Biochemist: The target is a DUF1499 domain-containing protein from a Euryarchaeota archaeon.

Target sequence: MIGPNSYRSDNLTELRINSSLEEVMAEVGIWLDSQSGTDVIGEWPGQTHSVFRTLMFRFPDDFVVRGFCDNGDTVLHIYSKSRLGVSDLGVNKARVLSFNDYMSNIEMATSECT

Starting minibinder: DYYYNILLKIAKKLGISESDFFNFLFSMDNKAYELGASEAEAKKLAKVLASKFESILKSTPNVNEAFKKLRDEVFKEVL

The two are predicted to dock like this:
Amino acid sequence: MIGPNSYRSDNLTELRINSSLEEVMAEVGIWLDSQSGTDVIGEWPGQTHSVFRTLMFRFPDDFVVRGFCDNGDTVLHIYSKSRLGVSDLGVNKARVLSFNDYMSNIEMATSECT
Amino acid sequence: DYYYNILLKIAKKLGISESDFFNFLFSMDNKAYELGASEAEAKKLAKVLASKFESILKSTPNVNEAFKKLRDEVFKEVL
């Protein structure tokens, strides 16, 4: 039995991209498909829920990306949490930072989020 | 997972706390990822770990030292 109740990451990260919601969320999907050990378990127009599983013991981490429009930009909120109460905050933080780096460096057509 | 259950039973038998056990297994997983282990290598890592876990923990009084020995020996054997 793992220790305390499920661990919750407080690393809700805001990204702002001057592209449409549909285009931004498509790019999120591309990144998720590039990540080993990852399964997308839910997709909605402005939300993707995936599970990352570790290589040796398949420990599940939830990774949720929510997008919405704000003043013409797509804003992304990320939620990354280990299901088994693993206390290694560095893994969820590193995943969010890797995602942020990808999204910040990708070239997307400038378009309005409406 | 078959090897996870074997390791858990040994950890409980030897009085290792749940948090120490989880942190150790997570550190093994992180190292496997960092070294680019294949799925086949990851399975072998888990198998080799399961074969050494009890003996090294029994022969090494300090749990953190035992975990370090396990990590070093298991990865050296497989990778």
């Amino acid at each position: 039995m793992i220790g305390p109740n499920s661990y919750r990451s407080d690393n809700l990260t805001e990204l702002r991209i001057n592209s449409s919601l549909e285009e931004v969320m498509a790019e999120v999907g591309i990144w998720l498909d590039s990540q080993s050990g990852t399964d997308v378990i839910g997709e909605w127009p402005g939300q993707t829920h995936s599970v990352f599983r570790t290589l040796m013991f398949r420990f599940p981490d939830d990774f949720v990306v929510r997008g919405f429009c704000d003043n013409g930009d797509t804003v992304l909120h990320i939620y990354s949490k280990s299901r088994l109460g693993v206390s290694d905050l560095g893994v969820n933080k590193a995943r969010v930072l890797s995602f942020n780096d990808y999204m910040s460096n990708i070239e997307m057509a400038t378009s309005e989020c409406t | 997972d078959y090897y996870y259950n074997i390791l858990l039973k040994i950890a409980k038998k030897l009085g290792i706390s749940e948090s120490d056990f989880f942190n150790f297994l997570f550190s093994m997983d992180n190292k496997a990822y960092e070294l680019g282990a294949s799925e086949a290598e990851a399975k072998k890592l888990a198998k080799v770990l399961a074969s050494k876990f009890e003996s090294i923990l029994k022969s090494t009084p300090n749990v953190n030292e035992a975990f370090k020995k396990l990590r070093d020996e298991v990865f050296k054997e497989v990778l």

Structural biologist: All structures and binding effects here come from computation rather than measurement.

Biochemist: The binder's Asn23, on helix 2, grazes target Ser87. Any binding benefit from Asn23Val?

Structural biologist: No predicted benefit, no harm. Valine rests against target Met1, Val86 and Leu89 without evident gain, so the starting design remains the incumbent, our best so far.

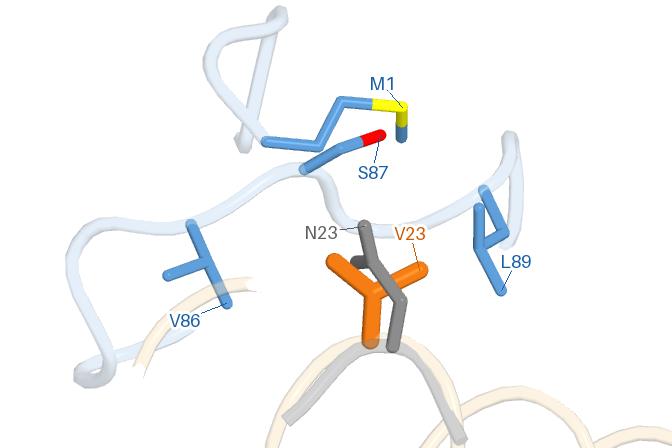
Asn23Val beside target Met1, Val86, Ser87 and Leu89, with the old side chain gray, the new one orange and target residues blue. The close-ups each come from a single predicted structure, whose polar contacts are dashed; some don't hold up in repeat predictions, and the text doesn't count them.

Biochemist: Thr60, in a binder loop, has no lasting target contact. Does Thr60Ile tend to improve or spoil binding?

Structural biologist: Neither, by prediction. Isoleucine also makes no stable contact, though binder Asn30 now meets target Leu89. We keep threonine.

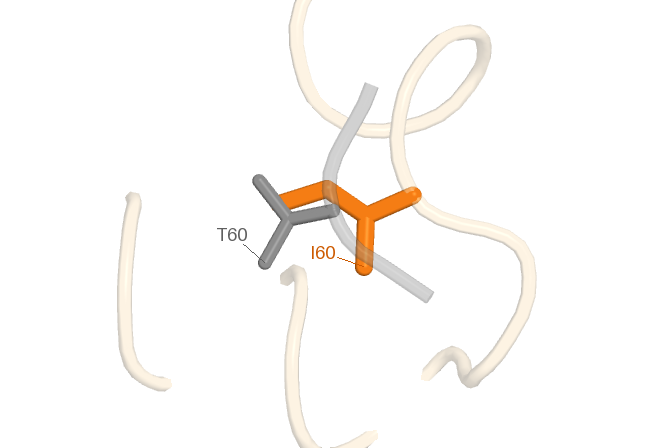
Thr60Ile, with no target residue near enough to draw.

Biochemist: On helix 2, Phe22 leans on target Leu84, and Asn30 brushes target Asp88 and Val91. Suppose Phe22Lys and Asn30Leu go in together. What happens?

Structural biologist: Predicted binding improves, making this the incumbent. Lys22 only skims target Phe59 and Leu84, Leu30 settles against target Leu89 and Val91, and binder Tyr4 gains target Phe57. Leucine plausibly suits its nonpolar neighbors, but this step cannot separate the edits.

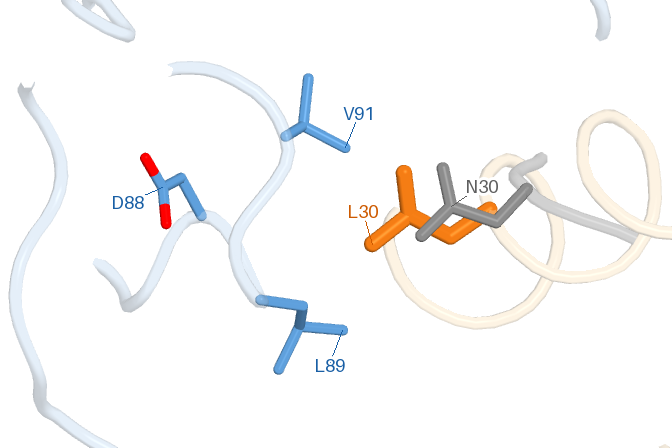
Asn30Leu with target Asp88, Leu89 and Val91.

Biochemist: Asn5, on binder helix 1, has no regular target partner. Is Asn5Asp likely to reinforce the interaction?

Structural biologist: No, it is predicted to undermine it severely. No reliable bound arrangement emerges, so contacts cannot explain the loss.

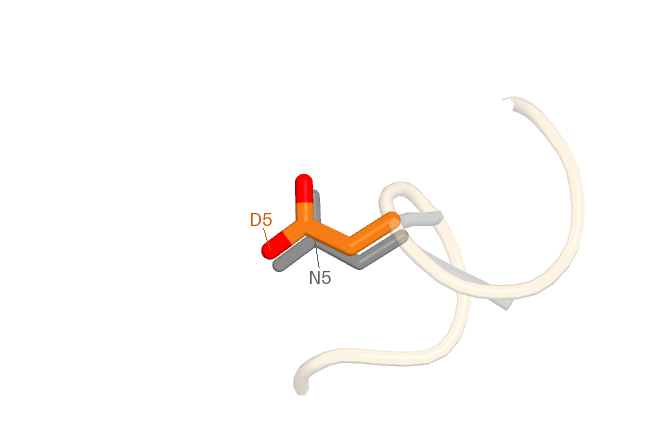
Asn5Asp laid onto the earlier design's pose, with no target residue near enough to draw.

Biochemist: Leu49, on binder helix 3, just reaches target Phe57. Any benefit from Leu49Val?

Structural biologist: None computed, and no harm. Valine sits against Phe57 while binder Tyr4 loses that contact, perhaps an even trade. Leucine stays.

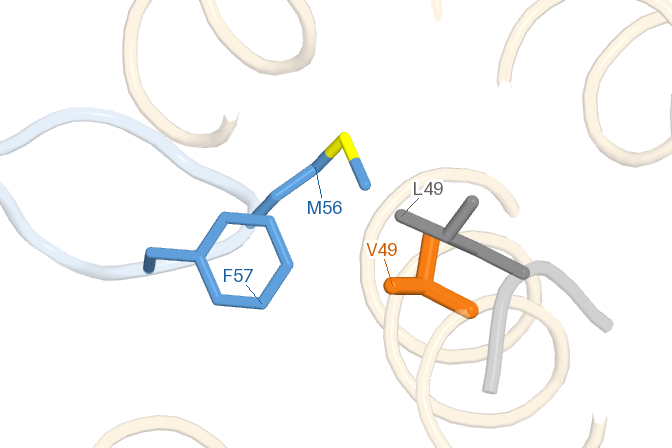
Leu49Val with target Met56 and Phe57.

Biochemist: In the incumbent, Asn23 lies against target Val86. Could you tell me whether Asn23Val improves or spoils binding here?

Structural biologist: It improves modelled binding and is carried forward. Valine again meets target Met1, Val86 and Leu89, and now binder Ser19 and Asp20 gain hydrogen bonds to Met1's backbone. Its value apparently depends on the edits already made at 22 and 30.

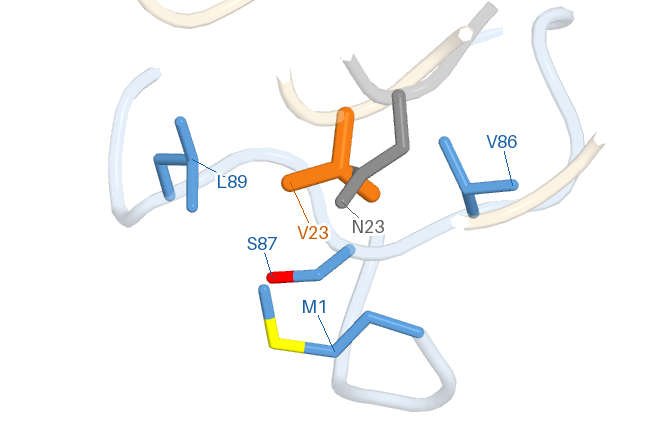
Asn23Val with target Met1, Val86, Ser87 and Leu89.

Biochemist: Asp1, at the binder's tip, grazes target Met56 and Phe57, while Leu30 contacts target Val91. Suppose we introduce Asp1Ile and Leu30Val?

Structural biologist: Binding is expected to weaken. Ile1 finds target Arg58, but Val30 hardly reaches target Leu89 and Val91. Valine may be too short, though either edit could be responsible.

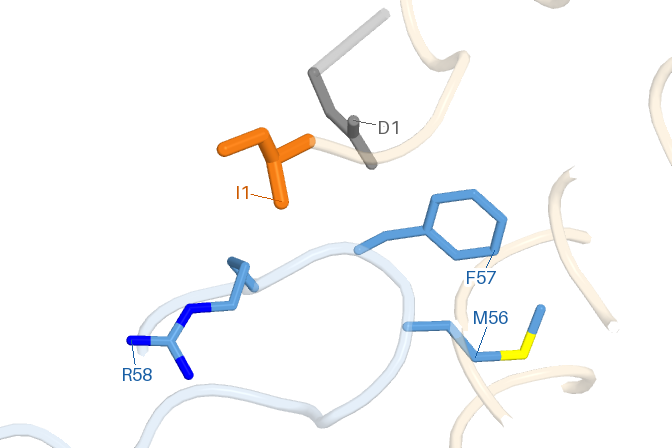
Asp1Ile with target Met56, Phe57 and Arg58.

Biochemist: Phe26, on helix 2, nestles among target Thr54, Phe59, Leu84, Asp88, Leu89 and Val91. Is Phe26Lys likely to reinforce the interaction?

Structural biologist: Yes, greatly in the prediction, and it joins the incumbent. Lysine keeps target Phe59 and Leu84 and hydrogen-bonds to target Ser82. This partly polar site may prefer a slender chain with a positive tip.

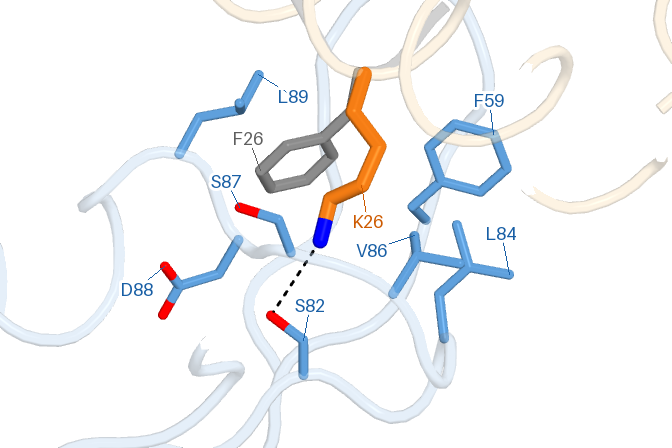
Phe26Lys with target Phe59, Ser82, Leu84, Asp88 and their neighbors.

Biochemist: Leu45, on helix 3, touches target Met56. Any benefit from Leu45Ile?

Structural biologist: No predicted gain or cost, so leucine stays. Isoleucine holds Met56, though binder Met28, Ala32 and Ala42 lose it, and binder Asp29 adds contact with target Phe57.

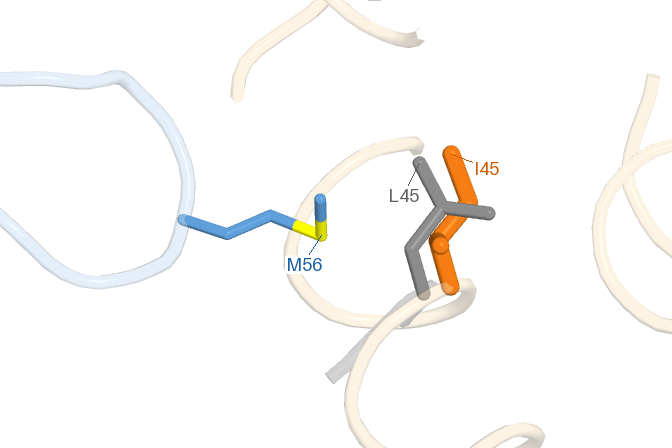
Leu45Ile with target Met56.

Biochemist: Asp29, on helix 2, fits against target Thr54 and Met56, hydrogen-bonding to Thr54 and the target backbone at Leu55, Met56 and Phe57. Does Asp29Leu improve or spoil binding?

Structural biologist: It badly spoils predicted binding. Leucine touches target Thr54, Leu55 and Phe59, but its side chain cannot hydrogen-bond, which probably explains the cost. Binder Tyr33 picks up target Leu55, while binder Leu7 and Ala46 lose target Phe57, and Lys26 loses target Phe59.

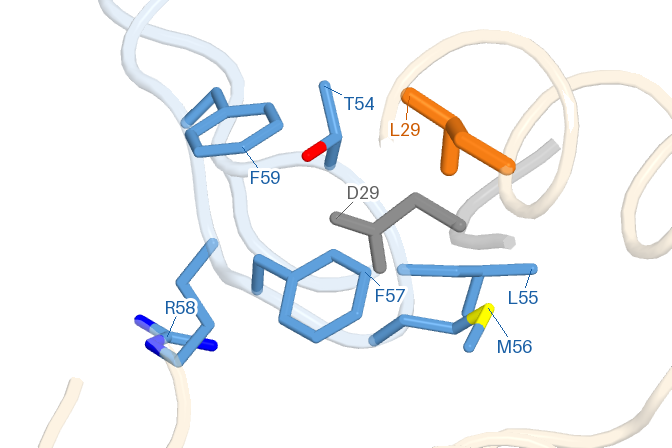
Asp29Leu with the target stretch from Thr54 to Phe59.

Biochemist: Binder Leu30 now rests on target Leu89. Suppose we revert it with Leu30Asn?

Structural biologist: Computed binding weakens. Asparagine only brushes target Asp88, Leu89 and Val91, although binder Val23 gains Leu89 and Lys26 gains Asp88. This isolates Leu30's contribution, probably hydrophobic contact.

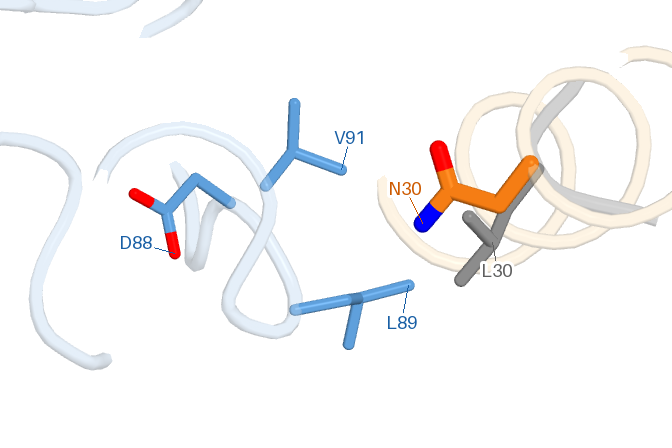
Leu30Asn with target Asp88, Leu89 and Val91.

Biochemist: Binder Lys26 engages target Phe59, Ser82 and Leu84, and Asp29 holds target Thr54 through Phe57. Are Lys26Ser and Asp29Leu together likely to reinforce the interaction?

Structural biologist: No, they are predicted to undermine it heavily. The binder has no trustworthy placement. Losing both sets of contacts is a plausible cause, but Asp29Leu is very costly alone, so serine's share is unknown.

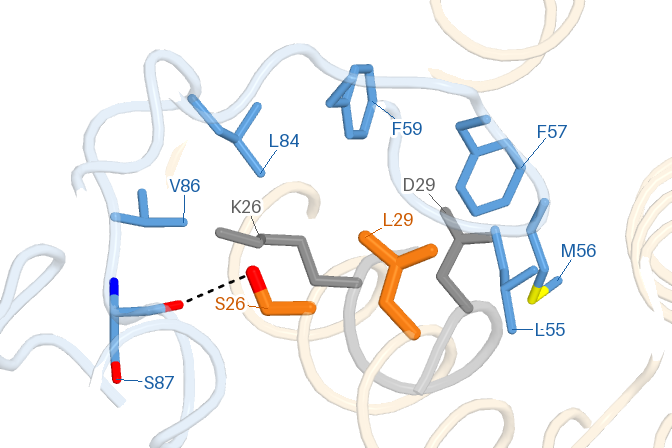
Lys26Ser and Asp29Leu with target Leu55, Met56, Phe57, Phe59, Leu84, Val86 and Ser87.

Biochemist: Back to binder Leu45, against target Met56. Any benefit from Leu45Met?

Structural biologist: None. It's a predicted liability. Methionine still touches Met56, so the contacts leave this unexplained.

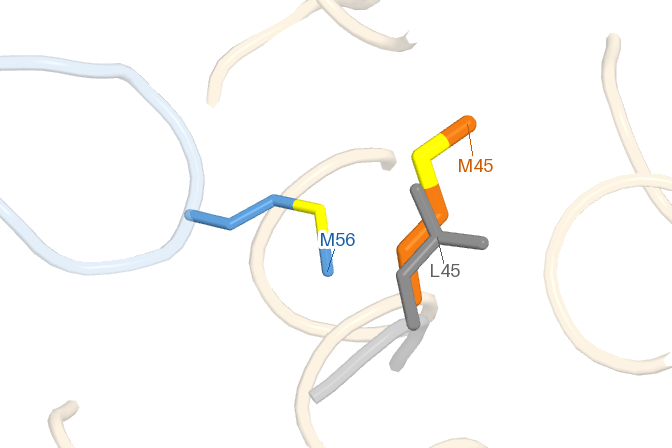
Leu45Met with target Met56.

Biochemist: Asp20, on helix 2, hydrogen-bonds to the backbone of target Met1. Does Asp20Trp tend to help or hurt?

Structural biologist: It seems to do neither in the model, and the incumbent stands. Tryptophan finds no lasting partner, suggesting that the bond is dispensable.

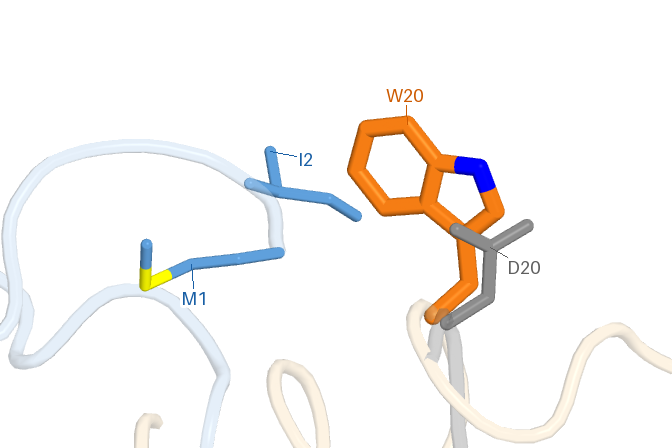
Asp20Trp with target Met1 and Ile2.

Biochemist: Tyr33, also on helix 2, lightly touches target Leu55. Suppose Tyr33Trp is introduced?

Structural biologist: Predicted binding falls sharply. Tryptophan reaches target Ala94, and binder Val23 gains target Leu89. The larger ring may fit awkwardly, but these contacts don't account for the drop.

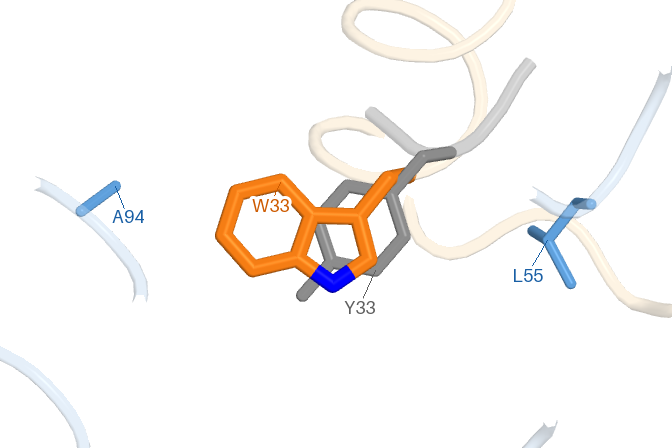
Tyr33Trp with target Leu55 and Ala94.

Biochemist: On the same helix, Ser19 hydrogen-bonds to target Met1's backbone, and Leu25 lies against target Phe57 and Phe59. Are Ser19Val and Leu25Val likely to reinforce the interaction?

Structural biologist: No, they are expected to undermine it. Val19 trades the hydrogen bond for contact with target Met1 and Val86, while Val25 keeps both rings. The lost bond or the shorter chain at 25 could be the cause.

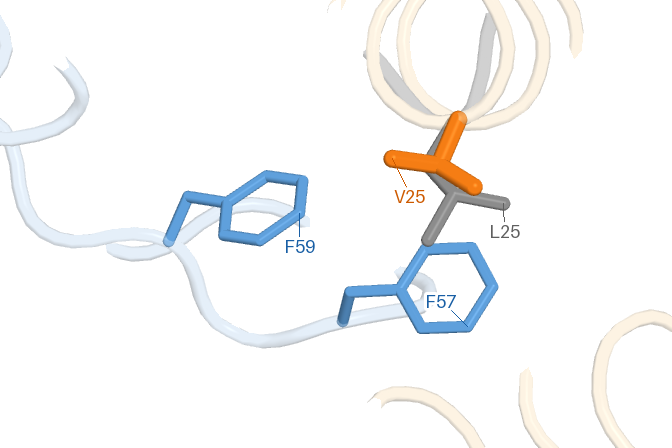
Leu25Val with target Phe57 and Phe59.

Biochemist: With binder Leu30 resting on target Leu89, any benefit from Leu30Phe?

Structural biologist: None. It's a large computed liability. The ring contacts target Val91 instead, while binder Lys26 gains a hydrogen bond to target Ser87's backbone and Asp29 adds contact with target Phe57. Phenylalanine may be too bulky to sit as leucine does.

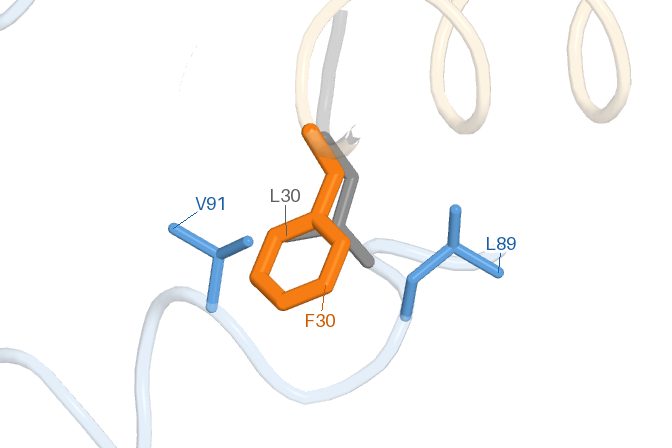
Leu30Phe with target Leu89 and Val91.

Biochemist: Binder Asp20 still bonds to target Met1's backbone. Can you say whether Asp20Leu improves or spoils binding?

Structural biologist: Neither, as modelled, so aspartate stays. Like tryptophan, leucine gives up the bond and makes no persistent contact.

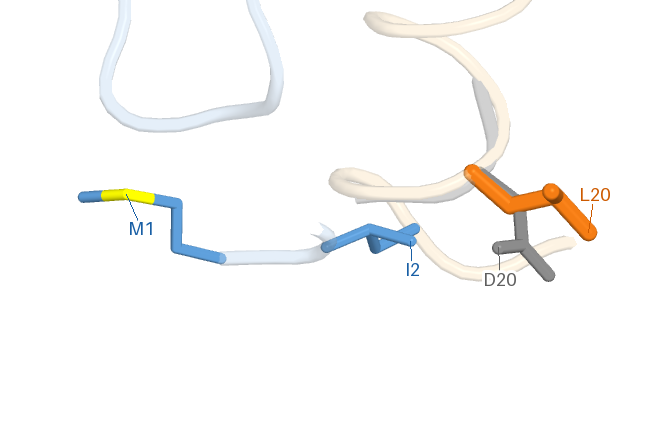
Asp20Leu with target Met1 and Ile2.

Biochemist: Binder Lys26 lies along target Phe59 and Leu84 and bonds to Ser82. Suppose we make Lys26Tyr?

Structural biologist: Binding is predicted to weaken. Yet tyrosine touches target Thr54, Phe59, Leu84, Asp88, Leu89 and Val91, and hydrogen-bonds to target Asp61 and Ser82. Lysine's advantage over both aromatics may therefore lie in flexibility or in its charge near those aspartates, beyond the Ser82 bond alone.

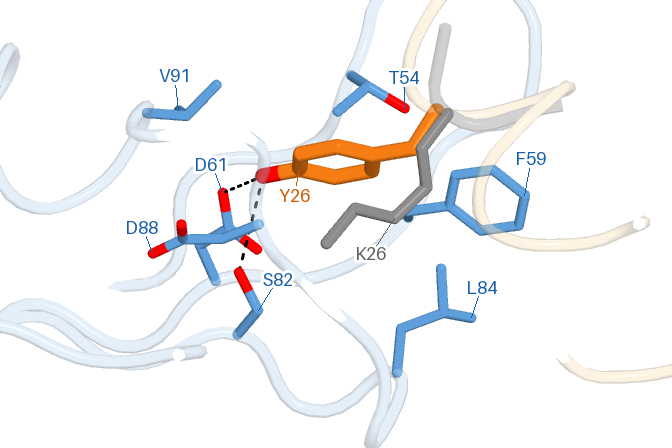
Lys26Tyr with target Thr54, Phe59, Asp61, Ser82, Leu84, Asp88 and Val91.

Biochemist: Which design comes out best overall?

Structural biologist: The one carrying Phe22Lys, Asn23Val, Phe26Lys and Asn30Leu. Its predicted binding is far better than the starting design's, and its interface is confidently modelled.

Final sequence: DYYYNILLKIAKKLGISESDFKVFLKSMDLKAYELGASEAEAKKLAKVLASKFESILKSTPNVNEAFKKLRDEVFKEVL

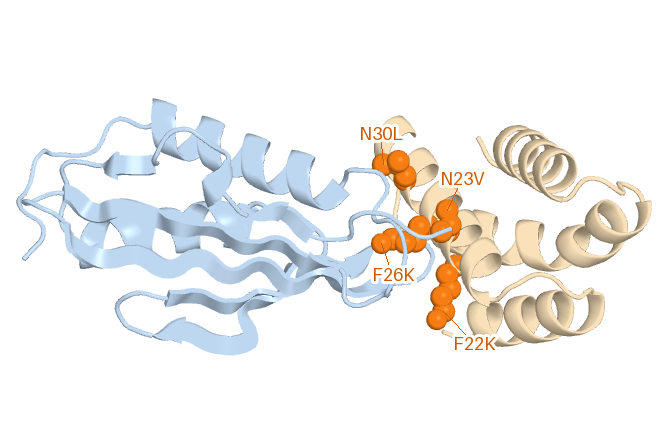
The whole final complex, with the target pale blue, the binder pale orange and side chains that differ from the start as orange spheres.

Biochemist: So what does this target want from a binder?

Structural biologist: The predictions favor an interface centered on binder helix 2. They prefer aspartate at 29 to hydrogen-bond with target Thr54 through Phe57, lysine at 26 reaching target Ser82, and leucine at 30 against target Leu89. With Lys22 and Leu30 present, valine at 23 helps beside target Met1 and Val86.

Around these, binder Tyr4, Leu7, Leu25 and Ala46 cover target Phe57 and Phe59, while binder Met28, Ala32, Ala42 and Leu45 surround target Met56. Binder position 20 tolerates very different side chains.

In the binder, the predictions argue against leucine at 29, phenylalanine or tyrosine at 26, asparagine or phenylalanine at 30, tryptophan at 33, methionine at 45 and aspartate at 5. They also disfavor Ser19Val with Leu25Val, and Asp1Ile with Leu30Val. Matching each site's shape and polarity appears to matter more than adding contacts.